A nanobody against a YgiT-type zinc finger

Our target is a YgiT-type zinc finger from Caldicellulosiruptor, possibly one domain of a larger protein: MDCVLCKSQLIHGEVNHIVDTESQIVIIKNVPAMICHQCGEYYLDNETAIKIEKLVDELLKNKTEITIANYTEIAA

The starting design is a nanobody of 117 residues: QVQLQESGGGLVEAGGSLRLSCLGSGLSPLLQLLGWFRQAPGKEREFVASIRTYEPSTNYADSVKGRFTISRDNAKNTVYLQMSSLKPEDTAVYYCAGVEFMAWSVWGQGTQVTVSS

Residues are numbered sequentially along each chain, not by an antibody scheme. Nothing here is measured in a lab: every structure is predicted, and every effect is called from a computed assessment of the interface.

How does the starting design sit? Its CDR1 lies against a target helix, with P29 on E53 and L30 on N46 and I50, while Q32 hydrogen-bonds to the backbone of the target's L44. In CDR2, R52 and N59 engage the target's E41, and Y54 and E55 meet the strand running from I18 to D20. CDR3 covers the target's M1, V4, L5 and Y43, and the framework's F47 also touches L5. Each candidate mutates the working design, the best nanobody so far, and is compared with it.

M102, in CDR3, rests against the target's M1, L10 and Y43. What does M102F do? The prediction is essentially unchanged. The ring keeps those partners and adds the target's M34, while the neighboring F101 loses touch with the target's L44. Gain and loss may cancel, and methionine stays.

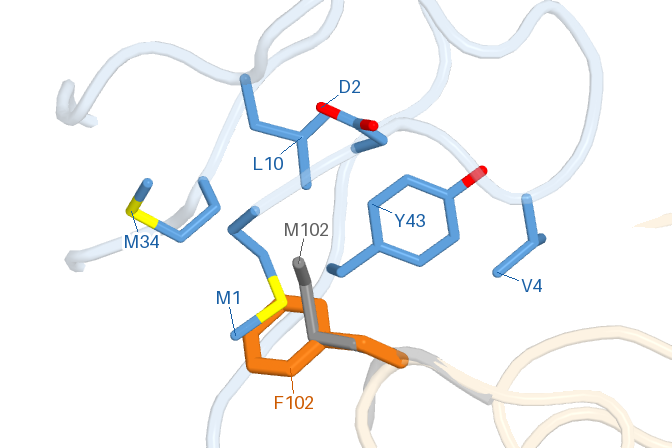
M102F near the target's M1, M34 and Y43, with the old side chain gray, the new one orange and target residues blue. Only one of the repeated predictions is pictured each time, with dashes for its possible hydrogen bonds; the discussion ignores those that don't recur across predictions.

L33, in CDR1, leans on the target's E41. How does L33M fare? It comes out about level. Methionine still meets E41 and reaches the target's L5, but among other shifts, the nanobody's W104 loses L5 and its Q32 loses the target's Y43. Contacts seem to be traded with no net benefit, so leucine remains.

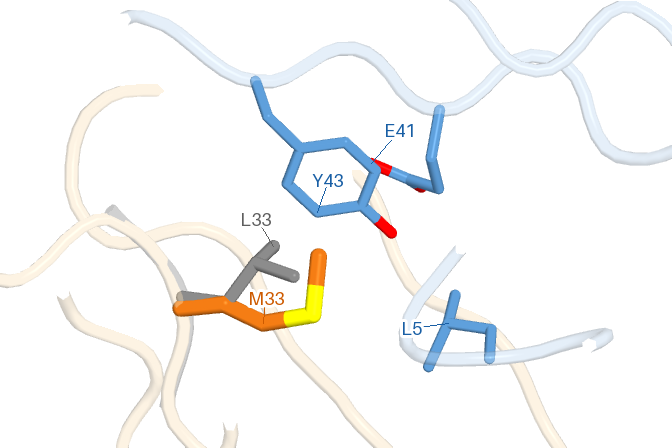
L33M beside the target's L5, E41 and Y43.

R52, in CDR2, forms a salt bridge with the target's E41, lies against Y42 and hydrogen-bonds to that tyrosine's backbone. What follows from R52K? The candidate is less likely to bind, by the model, which cannot place it reliably. Lysine keeps the positive charge, but probably cannot serve two partners as arginine's broad guanidinium group does.

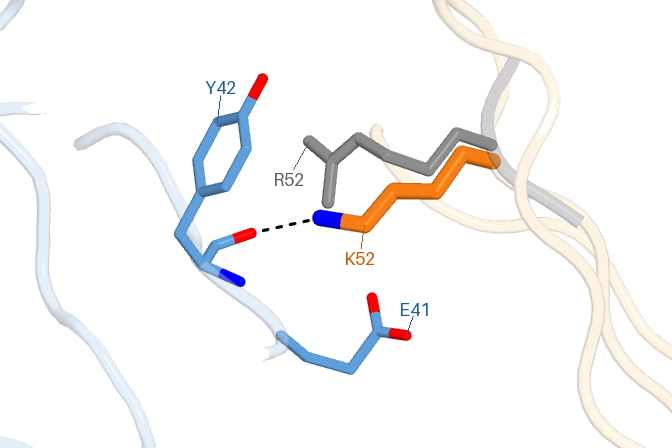
R52K with the target's E41 and Y42.

Now pair R52N with S57G, changing both that bridging arginine and a CDR2 serine that only grazes the target's E41. Where does this leave us? Far behind in the prediction, with no dependable arrangement of the complex. Asparagine is short and neutral, and glycine may loosen the loop, but this pair cannot tell us how the loss divides between them.

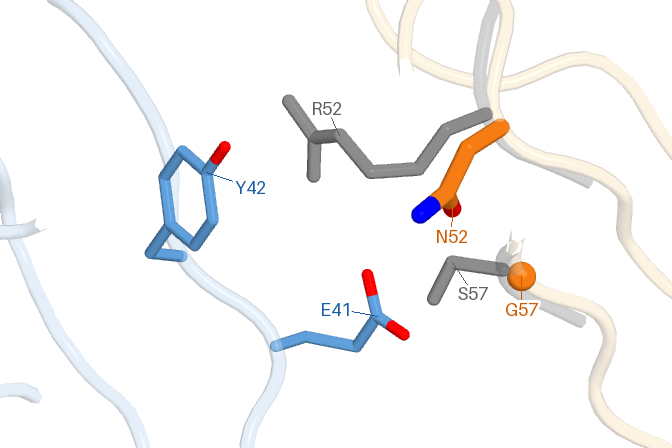
R52N and S57G with the target's E41 and Y42.

S50, also in CDR2, just brushes the target's L5. What about S50D? It is predicted to impair binding severely, and no convincing complex emerges. Plausibly, a charge is costly to bury beside a hydrophobic leucine, especially a negative one on a face that already carries the target's E41.

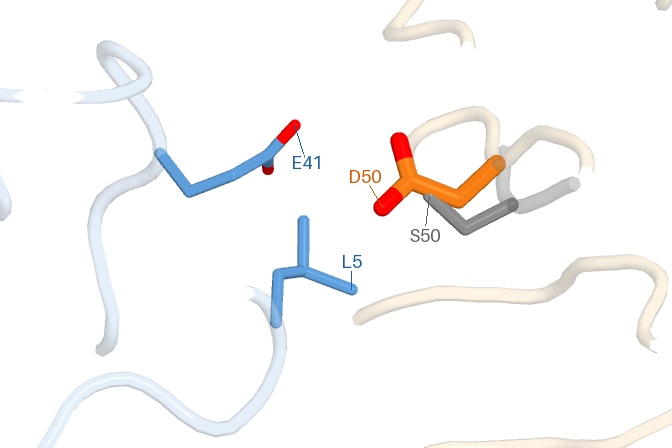
S50D near the target's L5 and E41.

Return to R52, with its hold on the target's E41 and Y42. How does R52W compare? It is far inferior by the score, and its placement is uncertain. Tryptophan offers a flat surface and a hydrogen-bond donor, but it cannot form a salt bridge, and its rigid bulk may fit poorly.

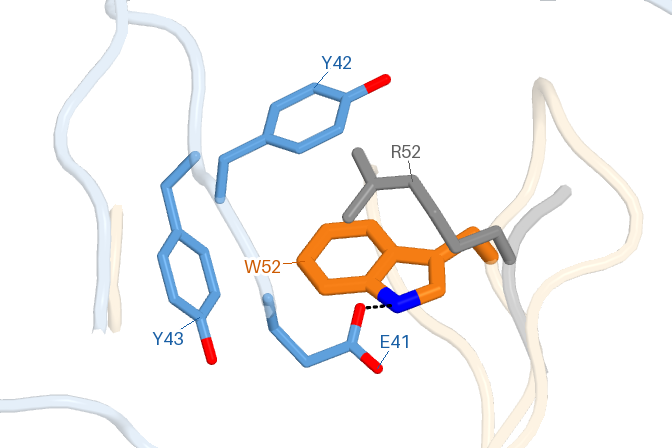
R52W beside the target's E41, Y42 and Y43.

L30, in CDR1, sits on N46 and I50 of the target's helix. What happens with L30S? We get a predicted loss, with no trustworthy structure to inspect. A small polar serine would presumably leave the hydrophobic I50 uncovered, weakening this edge of the interface.

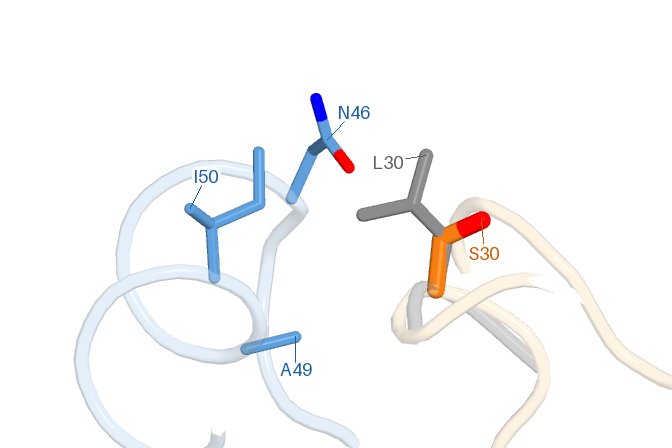
L30S by the target's N46, A49 and I50.

Consider L33 again, resting on the target's E41. What does L33Y bring? The candidate comes out behind in the prediction and does not settle clearly on the target. Since flexible methionine is tolerated here, the likely trouble is a wide, rigid ring crowding the space around E41.

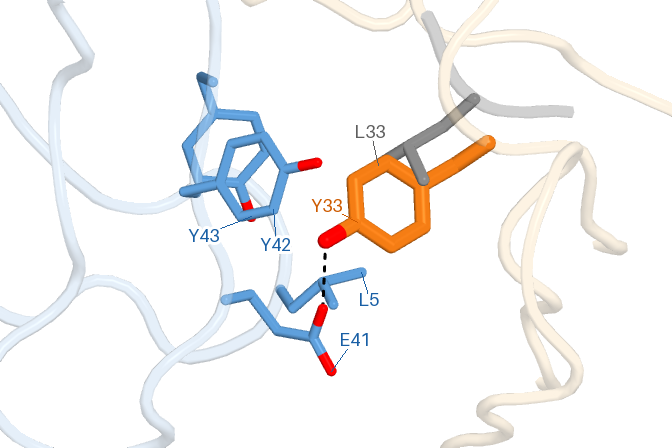
L33Y among the target's L5, E41, Y42 and Y43.

F101, in CDR3, contacts the target's M1, L44 and D45. What is the effect of F101G? It is predicted to improve binding. Glycine only skims the target's Y43, L44 and N46, while the nanobody's M102 gains the target's M34 and its V99 loses V4. Direct contacts do not explain the gain; perhaps the extra room and backbone freedom let the loop settle better. F101G enters the working design.

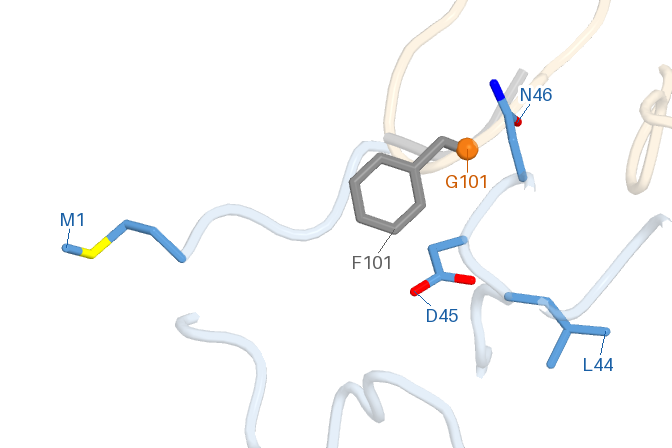
F101G near the target's M1, L44, D45 and N46.

In this new background, R52 still ties into the target's E41 and Y42. How does R52S do? It is much less likely to bind, by the model, and no credible complex is found. Serine seems too short to reach either partner, and it has no charge to offer E41.

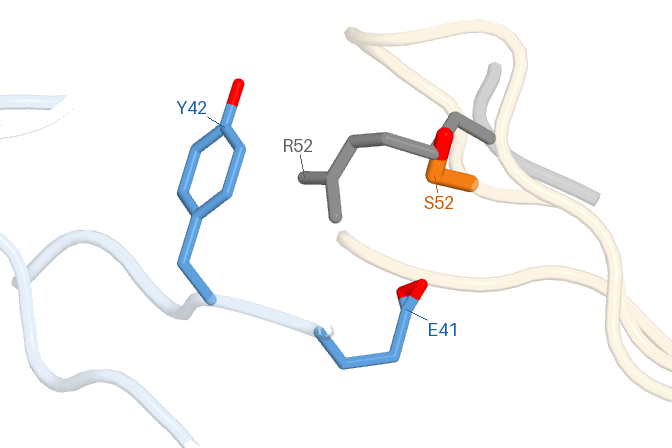
R52S with the target's E41 and Y42.

M102 now touches the target's L10, M34, Y43 and D45. What does M102F do here? It comes out ahead in the prediction. The ring contacts the target's M1, M34, Y43, L44 and D45, and the backbone of the nanobody's G101 gains a hydrogen bond to the target's N46. The same mutation was neutral beside F101, which suggests that removing one ring makes room for the other to take over its partners. M102F is carried forward.

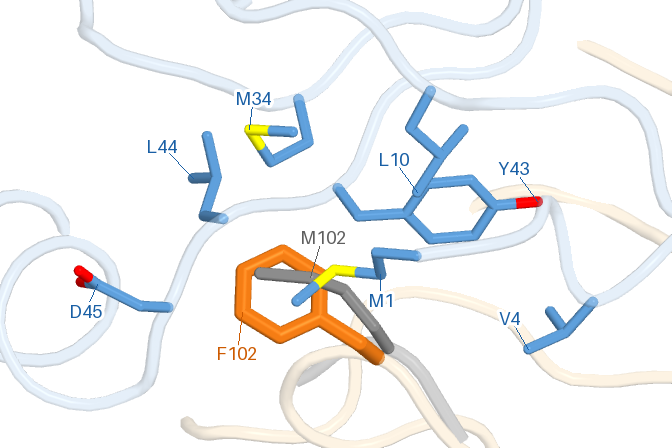
M102F among the target's M1, M34, Y43, L44 and D45.

F102 thus has five target neighbors, from M1 to D45. What comes of F102G? A large predicted loss. Glycine makes only glancing contact with the target's M1 and V4, the G101 hydrogen bond disappears, and the nanobody's L33 loses a contact with the target's Y43. This patch apparently needs filling, and the ring may also steady its neighbors.

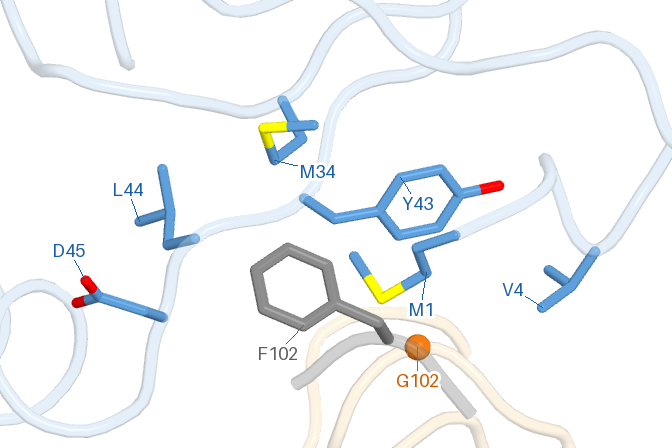
F102G with the target's M1, V4, M34, Y43, L44 and D45.

E100, in CDR3, lightly touches the target's N46. Where does E100Q land? It is inferior by the score. Glutamine touches N46 just as lightly, so the contacts offer no explanation. The charge might help shape the loop, but that is a guess.

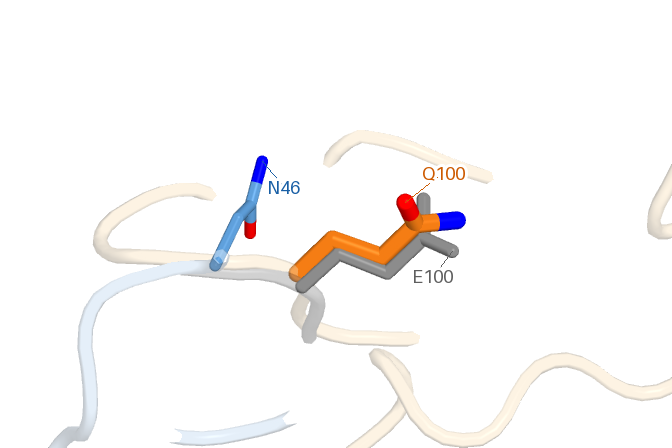
E100Q beside the target's N46.

Take R52 and its bonds to the target's E41 and Y42 once more. What does R52L give? The candidate falls far behind in the prediction. Leucine hardly reaches E41, and both bonds are gone. The nanobody's Y54 picks up the target's H17, but L33 loses the target's E41 and Y43, and V99 loses Y43. Arginine therefore seems to hold the surrounding interface in place as well.

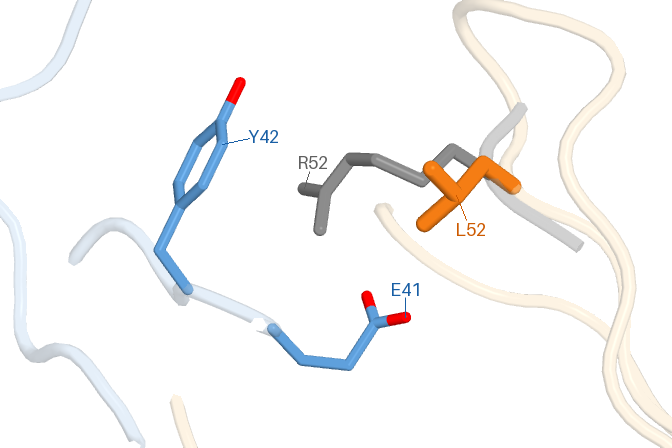
R52L with the target's E41 and Y42.

L33 lies against the target's E41 and Y43, while Y54, in CDR2, touches the target's V19 and shares a backbone hydrogen bond with D20. What do L33I and Y54S do together? The candidate is far more likely to bind, by the model. Isoleucine keeps leucine's partners. Serine retains the V19 and D20 interactions and adds a hydrogen bond to the backbone of the target's I18. A small polar residue may suit this strand edge, and isoleucine may fit more snugly, but neither is tested alone, so the credit belongs to the pair. Both join the working design.

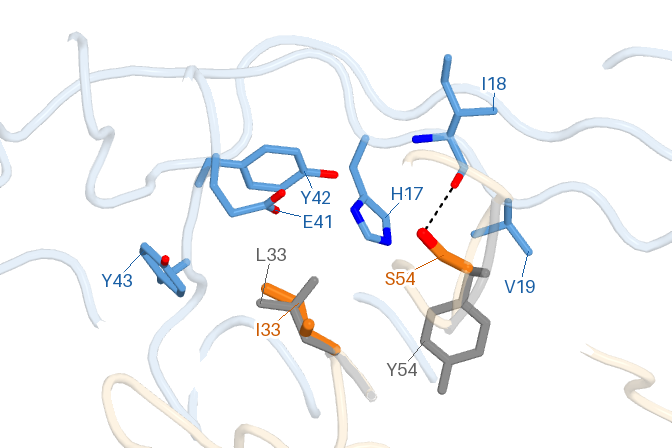
L33I and Y54S with the target's I18, V19, E41 and Y43.

I33 now rests on the target's E41 and Y43. How does I33E turn out? It is predicted to impair binding. The glutamate sits close to the target's E41, so repulsion between like charges is the probable cause, along with the loss of a hydrophobic partner for Y43. Isoleucine stays.

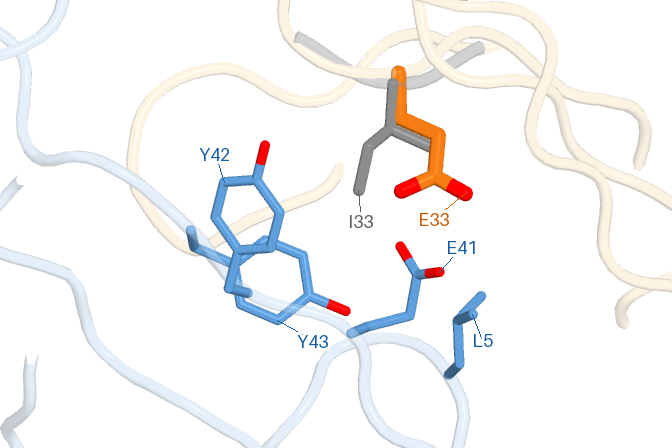
I33E near the target's L5, E41, Y42 and Y43.

The best design overall carries L33I, Y54S, F101G and M102F. It is far superior to the start by the score, and its interface is predicted with confidence: QVQLQESGGGLVEAGGSLRLSCLGSGLSPLLQILGWFRQAPGKEREFVASIRTSEPSTNYADSVKGRFTISRDNAKNTVYLQMSSLKPEDTAVYYCAGVEGFAWSVWGQGTQVTVSS

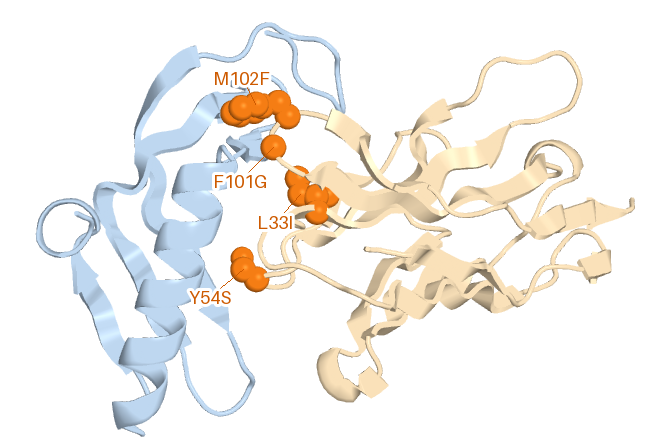
The whole final complex, with the target pale blue, the nanobody pale orange and the side chains that differ from the start as orange spheres.

So what does this target want? The predictions favor arginine at nanobody position 52, engaging the target's E41 and Y42; even lysine falls short. They favor phenylalanine at 102 over the target's M1, M34, Y43 and L44, with glycine at 101 beside it. They also favor leucine at 30 against the target's helix, and an aliphatic side chain at 33, best as isoleucine together with serine at 54 on the target's I18 to D20 strand. Glutamate at 100 is preferred to glutamine for unclear reasons. The contacts made by Q32, N59 and W104 persist in the best design, though no mutation tests them.

The predictions disfavor acidic residues at nanobody positions 33 and 50, tyrosine at 33, and shrinking the hydrophobic side chains at 30 and 102. They also suggest judging a mutation with its neighbors in mind, since phenylalanine at 102 brings a predicted gain only once glycine is next door.